# Shaping a nanobody against a DUF4304 protein

The target is a DUF4304 domain-containing protein from Streptosporangiaceae.

Target sequence: MGDDDFGHLKRLVSELGSMGLHARLVRNQSGRPYVRVINPKATSLSEHVMCRSEDYYWWSWGEPMHTTQDPAGAATKVARVLAAVGE

Starting nanobody, numbered sequentially along its chain: QVQLQESGGGLVQAGGSLRLSCAASGTTSSINYMGWYRQAPGKERELVAGISNSGFTNYADSVKSRFTISRDNAKNTVYLQMNSLKPEDTAVYYCAAKELGHAEPSYWGQGTQVTVSS

This is the structural model for those sequences.
């Protein structure tokens, strides 16, 4: 179960990178992985994305974001928040 | 700029309740999430509970079922109802506000002490 979540986050990192965002897998204090995303063209803009229950990507504040079946669509939502595409 | 004003802390016996309030003022349009963190002496600051503008909530496992966060959107105020308090809940509680597109909270209150005696 946790391995599936990790794989979904790795696919998200790949999609974010293809859009020009800097994304890394990181572990929190309890060892759970998440994606840290930074807009390199506006480095004050960043977000964290989590994956739970293998079905959804989640914003760090506990709001479901997008199905893990569509990592490219998830990456697009992150890019809109960070304004990477519109800059 | 955003200012956060906490209130409602104090001394309470174990098993008791307190209600914390945090009012946000200033240029609050960019805030998408407000919540409470706590820090006990010698420990790292930890998330307690938070609520998004959309109403989604999250809680630390240690406070689930005992604490409830809520928001009055008209007043830009969040509340933390703390029931069944334990001595280990003793900490300084900080209100924090997060902007969309900024992974960490951008604004912090000054903190309010909560002390739970046995």
């Amino acid at each position: 179960m946790g391995d599936d979540d990790f794989g979904h986050l790795k696919r998200l990192v790949s999609e974010l990178g293809s859009m020009g965002l800097h994304a890394r897998l990181v572990r929190n204090q309890s060892g759970r992985p998440y994606v840290r995303v930074i807009n390199p063209k506006a480095t004050s803009l960043s977000e964290h994305v989590m994956c739970r229950s293998e079905d959804y990507y989640w914003w760090s504040w506990g709001e479901p974001m997008h199905t893990t079946q569509d990592p490219a669509g998830a990456a697009t939502k992150v890019a809109r928040v960070l304004a990477a595409v519109g800059e | 700029q955003v200012q956060l004003q906490e209130s409602g802390g104090g001394l309470v016996q174990a098993g008791g309740s307190l209600r914390l309030s945090c009012a946000a003022s200033g240029t609050t349009s960019s805030i998408n999430y407000m919540g409470w963190y706590r820090q006990a002496p010698g420990k790292e600051r930890e998330l307690v509970a938070g609520i998004s503008n959309s109403g989604f909530t999250n809680y630390a496992d240690s406070v689930k079922s005992r604490f409830t966060i809520s928001r009055d959107n008209a007043k830009n105020t969040v509340y933390l109802q703390m029931n069944s308090l334990k001595p280990e809940d003793t900490a300084v509680y900080y209100c924090a506000a997060k902007e969309l597109g900024h992974a960490e909270p951008s604004y912090w209150g000054q903190g309010t002490q909560v002390t739970v005696s046995s």

All structures and effects on binding here are computed estimates, not measurements.

## The CDR3 backbone and the CDR2 surface

The binder's Ser54 grazes target Glu63, while its Gly101 backbone hydrogen-bonds to target Ser46 and Glu47. Can we make p.Ser54Asp/p.Gly101His without losing binding?

No, predicted binding drops sharply, and no reliable complex emerges. Histidine may crowd the backbone pairing, or aspartate may repel Glu63. The starting design remains the running best.

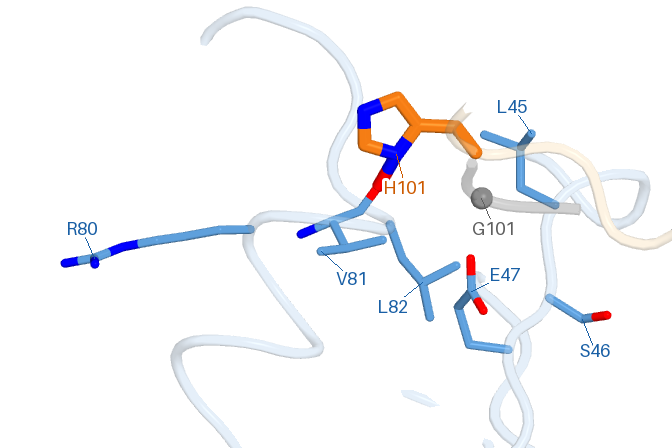
Mutation p.Gly101His near target Ser46, Glu47 and Val81, with the old residue gray, the new orange and the target blue. Each close-up shows one of several predicted models, with close polar atoms joined by dashes; a bond that most other predictions lack is treated as absent in the text.

Binder Leu100 rests against target Trp61 and Val81, and binder Ala103 lies along the target's Ser46–His48 strand, hydrogen-bonding to Ser46. Does p.Leu100Phe/p.Ala103Asn improve or worsen binding?

It greatly worsens modelled binding, leaving the binder's placement uncertain. Phenylalanine may fit leucine's hydrophobic site poorly, but either mutation could be responsible.

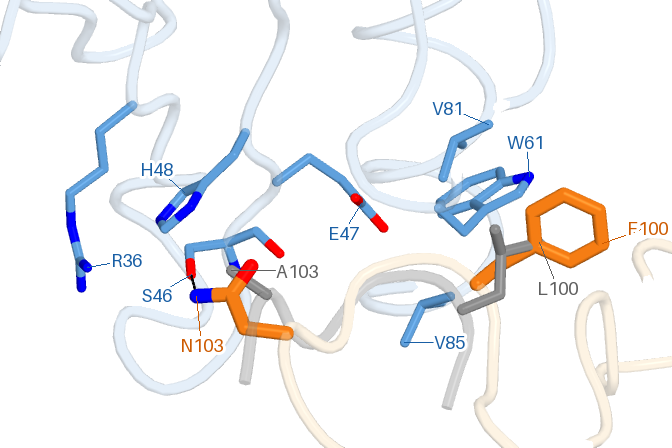
Mutations p.Leu100Phe/p.Ala103Asn near target Ser46, His48, Trp61 and Val81.

Binder Ser52 brushes target Trp61 and, like binder Ser54, target Glu63. Is p.Ser52Tyr/p.Ser54Gln likely to gain or lose affinity?

It is predicted to lose a great deal. There are no trustworthy contacts to explain why, though tyrosine may need more room than serine leaves.

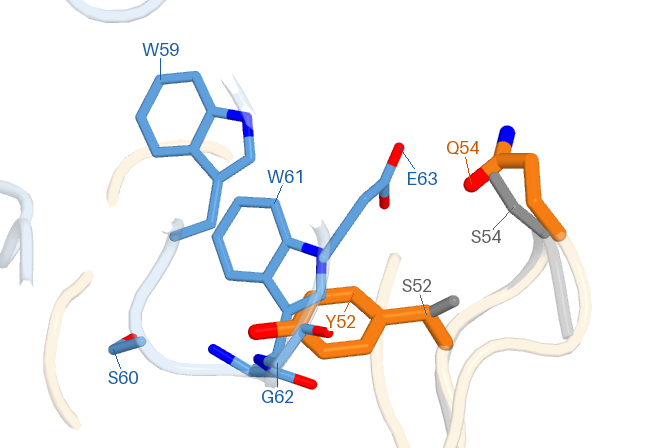
Mutations p.Ser52Tyr/p.Ser54Gln, overlaid on the earlier pose, near target Trp61 and Glu63.

Binder Phe56 lies against target Glu63 and Pro64, while binder Ser54 only just reaches that glutamate. Does binding go down after p.Ser54Arg/p.Phe56Tyr?

No, predicted binding goes up, and this candidate becomes the running best. Arg54 forms a salt bridge with Glu63, Tyr56 extends the ring's contact to target Gly62, and binder Asn58 gains a hydrogen bond to the target's Ser60 backbone. Charge pairing is a plausible reason, although the two mutations cannot be credited separately.

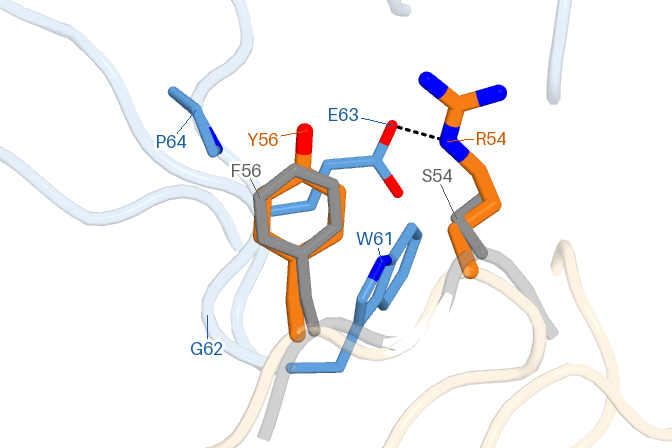
Mutations p.Ser54Arg/p.Phe56Tyr beside target Gly62, Glu63 and Pro64.

## Along the target's Ser46 strand

Binder Tyr56 now covers target Gly62 through Pro64, and binder Ala103 still pairs with target Ser46. Would p.Tyr56Phe/p.Ala103Tyr be worth keeping?

Not especially: computed binding barely changes, so the running best stands. Phe56 covers the same residues. Tyr103 keeps the backbone pairing, hydrogen-bonds to target His48 and reaches target Ser60. These gains may be offset by lost hydrogen bonds from binder Glu44 to target Gln29 and from binder His102 to target Ser46.

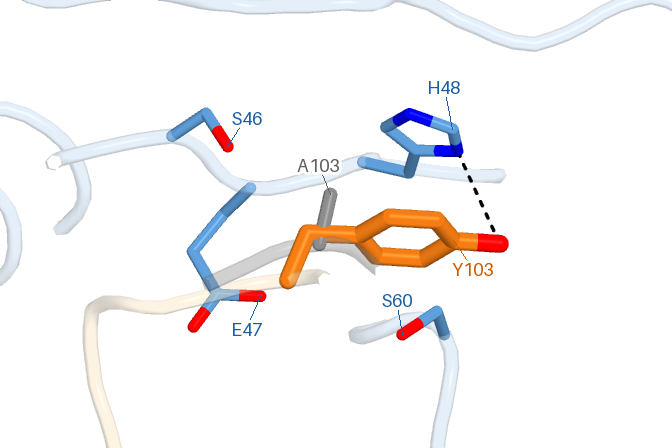
Mutation p.Ala103Tyr beside target Ser46, His48 and Ser60.

Binder Lys98 forms a salt bridge with target Glu47 and leans on target Trp61, while binder Tyr56 covers the adjoining loop. Is p.Tyr56Lys/p.Lys98Arg better, worse or a tie?

Far worse in the prediction, with no dependable binding mode. Position 56 loses its ring, and arginine, despite keeping the charge, may not fit where lysine does.

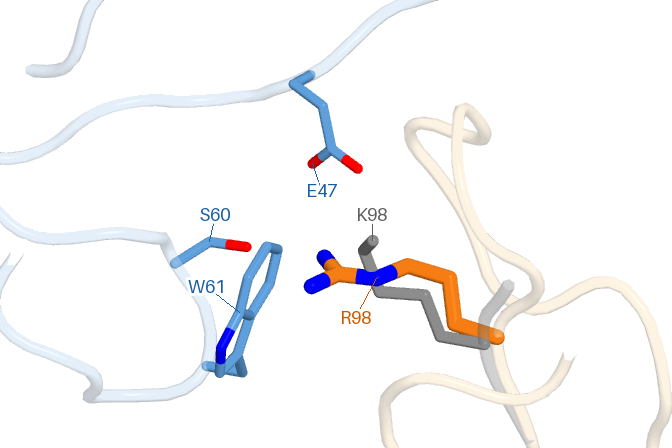
Mutation p.Lys98Arg, overlaid on the earlier pose, near target Glu47 and Trp61.

In the running best, Ser52 sits against target Trp61, and Gly101 pairs with the target's Ser46 backbone. Can we introduce p.Ser52Asn/p.Gly101Tyr and keep binding?

No, binding is expected to fall steeply, and the complex is unresolved. A ring replacing glycine could force the backbones apart, though asparagine may also contribute.

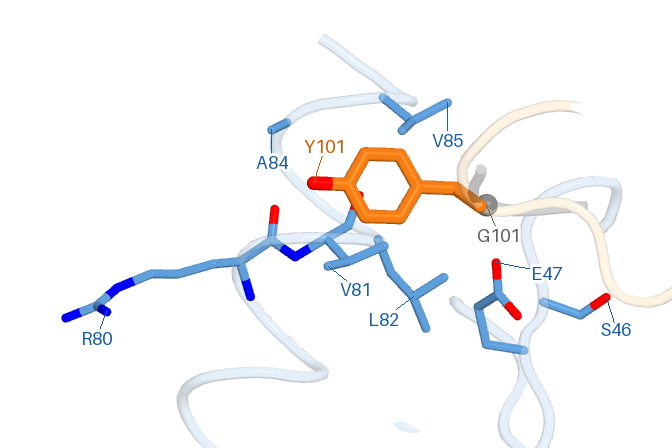
Mutation p.Gly101Tyr, overlaid on the earlier pose, near target Ser46, Val81 and Val85.

Binder His102 contacts target Ser44 and Leu45 and hydrogen-bonds to the target backbone at Ser44 and Ser46. Binder Tyr56 lies over target Gly62 through Pro64. Does p.Tyr56Phe/p.His102Asp help or hurt?

It hurts predicted binding badly, and no convincing pose remains. Since Phe56 is tolerated in an earlier candidate, suspicion falls on aspartate, which is short, charged and lacks histidine's packing surface.

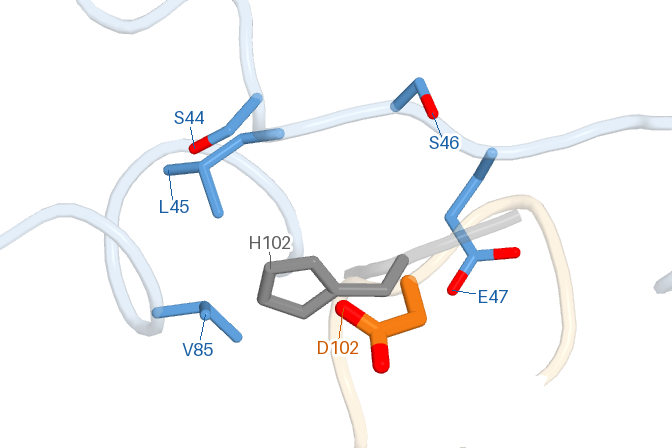
Mutation p.His102Asp, overlaid on the earlier pose, beside target Ser44, Leu45 and Ser46.

While binder His102 engages target Ser44 through Ser46, binder Glu104 only skims target His48. Should p.His102Asn/p.Glu104Asp gain or lose affinity?

It is predicted to lose heavily, with no credible placement. Asparagine is neutral, so lost packing may matter more than charge at 102, although shortening residue 104 could also cost something.

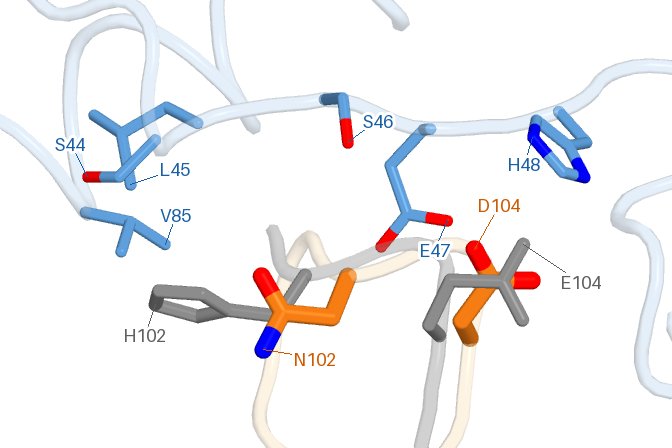
Mutations p.His102Asn/p.Glu104Asp, overlaid on the earlier pose, along target Ser44 through His48.

## Target Trp61 and its surroundings

Binder Tyr33 and Leu100 both press against target Trp61, and the leucine also meets target Val81. Does binding go down with p.Tyr33Thr/p.Leu100Thr?

Yes, modelled binding falls a long way, and the geometry becomes unreliable. Small, polar threonines probably cover this hydrophobic patch poorly.

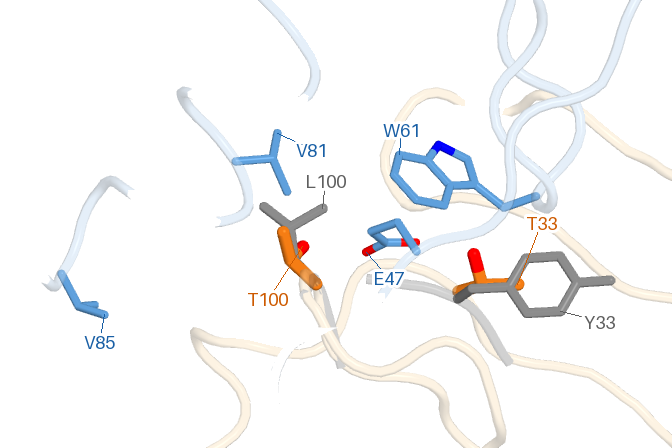
Mutations p.Tyr33Thr/p.Leu100Thr near target Trp61, Val81 and Val85.

Binder Tyr33 contacts target Trp61, whereas binder Glu99 hardly reaches target Glu47. Would p.Tyr33Val/p.Glu99Arg be worth adopting?

Yes, predicted binding improves, and both mutations join the running best. Val33 still meets Trp61, and binder Asn58 now does too. Arg99 remains marginal to Glu47, with no salt bridge. Valine may let neighbours settle around the tryptophan, or the charge reversal may help at a distance; the contacts do not decide it.

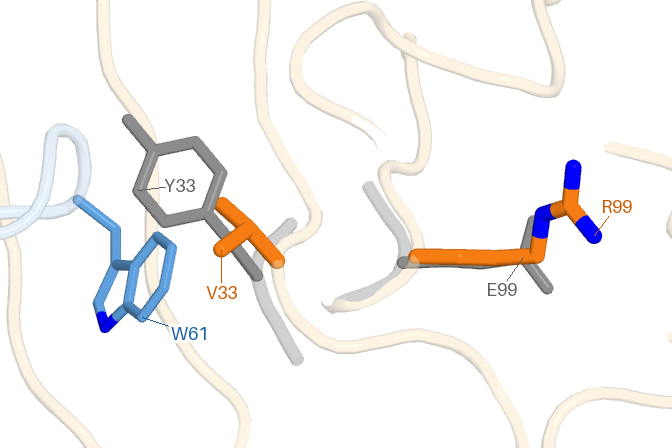
Mutations p.Tyr33Val/p.Glu99Arg with target Trp61.

Binder Asn32 lightly touches target Trp61, and binder His102 holds target Ser44 through Ser46. Would you call p.Asn32His/p.His102Arg better, worse or a tie?

A predicted tie, so neither mutation is kept. His32 gains packing against Trp61. Arg102 retains the backbone pairing and contact with Ser44, but loses the hydrogen bond to Ser44 and the packing against target Leu45. Gain and loss may cancel.

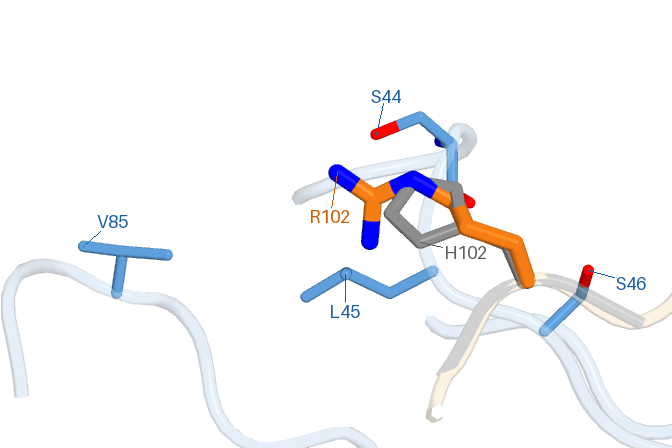
Mutation p.His102Arg beside target Ser44, Leu45 and Ser46.

Binder Asn58 bonds to the target's Ser60 backbone and touches its Trp61, while binder Ala103 follows the target strand. Can we order p.Asn58Arg/p.Ala103Val without worrying about binding?

No, computed binding drops severely, leaving no secure pose. Arginine may overshoot asparagine's hydrogen bond, or valine's branching may disturb the strand pairing. Size alone is a poor explanation at 103, where tyrosine is tolerated.

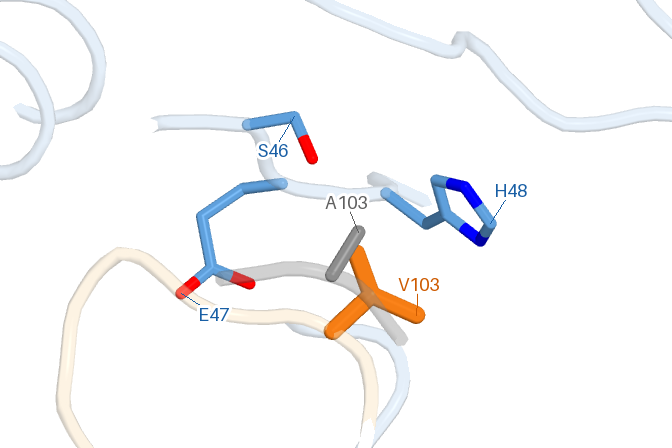
Mutation p.Ala103Val beside target Ser46, Glu47 and His48.

Binder Val33 sits on target Trp61, with binder Arg99 at the fringe of target Glu47. Does p.Val33Asp/p.Arg99Ile improve or worsen binding?

It worsens predicted binding markedly, and the contacts cannot be trusted. Burying a carboxylate against tryptophan is probably costly, and losing the positive charge may add to that.

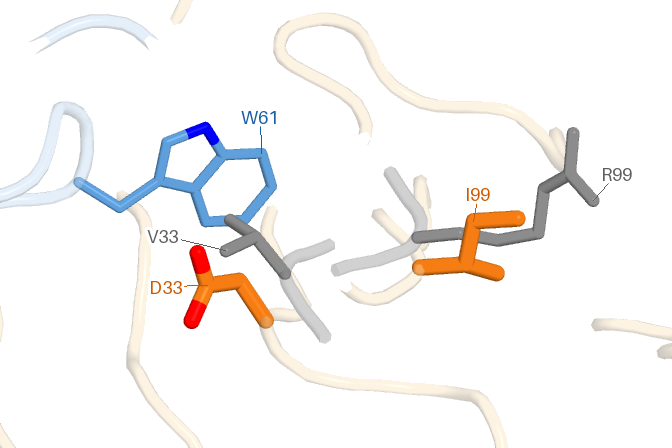
Mutations p.Val33Asp/p.Arg99Ile with target Trp61.

## CDR3 beside the target helix

Binder Leu100 spans target Trp61 and Val81, and binder His102 lies against target Ser44 and Leu45. Is p.Leu100Ala/p.His102Arg likely to gain or lose affinity?

A large loss is predicted. Arg102 behaves as it does in the earlier tie, but Ala100 gives up both hydrophobic partners and merely grazes target Glu47 and Val85. The missing leucine is therefore the likely cause.

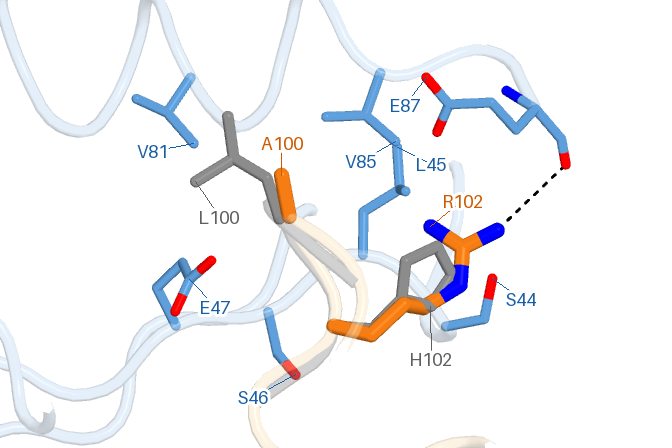
Mutations p.Leu100Ala/p.His102Arg near target Ser44, Glu47, Val81 and Val85.

Binder Tyr56 covers target Gly62 through Pro64, and the binder's Gly101 backbone bonds to target Ser46 and Glu47. Does binding fall after p.Tyr56Lys/p.Gly101Lys?

Yes, predicted binding falls drastically, with no well-defined complex. Both losing the ring and crowding glycine's site are plausible causes, and the running best stays.

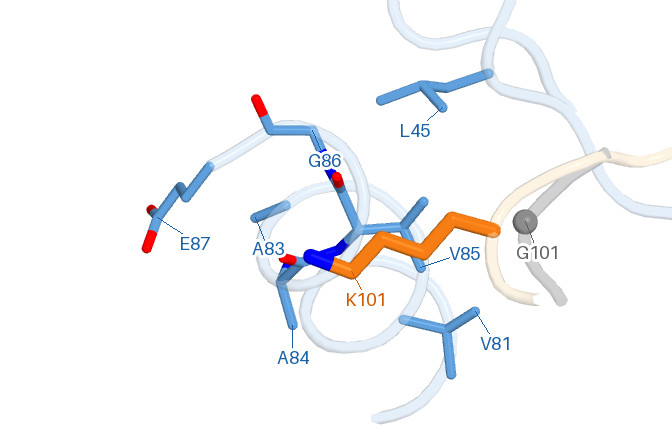
Mutation p.Gly101Lys, overlaid on the earlier pose, near target Leu45, Val81 and Val85.

## The whole interface

The overall best carries p.Tyr33Val/p.Ser54Arg/p.Phe56Tyr/p.Glu99Arg. It is predicted to bind far better than the start, with moderate confidence in its interface.

Final sequence: QVQLQESGGGLVQAGGSLRLSCAASGTTSSINVMGWYRQAPGKERELVAGISNRGYTNYADSVKSRFTISRDNAKNTVYLQMNSLKPEDTAVYYCAAKRLGHAEPSYWGQGTQVTVSS

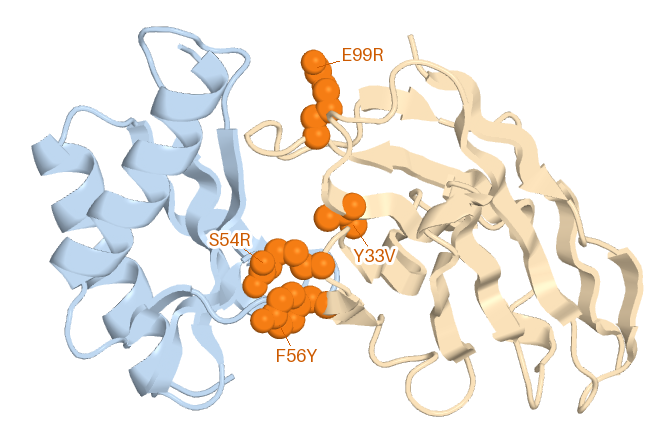
The final complex, with the target pale blue, the binder pale orange and the changed side chains as orange spheres.

What does this target want? The predictions favor a binder whose residues 101–103 pair backbone to backbone with target Ser46. That suggests glycine at 101, histidine or arginine at 102, and alanine at 103, with tyrosine tolerated. Around target Trp61, they favor the binder's hydrophobic Leu100 and Val33, flanked by small Ser52 and hydrogen-bonding Asn58, plus an aromatic ring at 56 over the adjoining loop. Opposite charges complete the modelled interface: binder Arg54, Lys98 and Asp61 meet target Glu63, Glu47 and Arg32, respectively.

The predictions discourage bulky residues at binder positions 52 and 101, short polar ones at 102, aspartate at 33 or 54, lysine at 56, and replacing Leu100. Because every candidate changes two residues, each of these preferences remains an inference.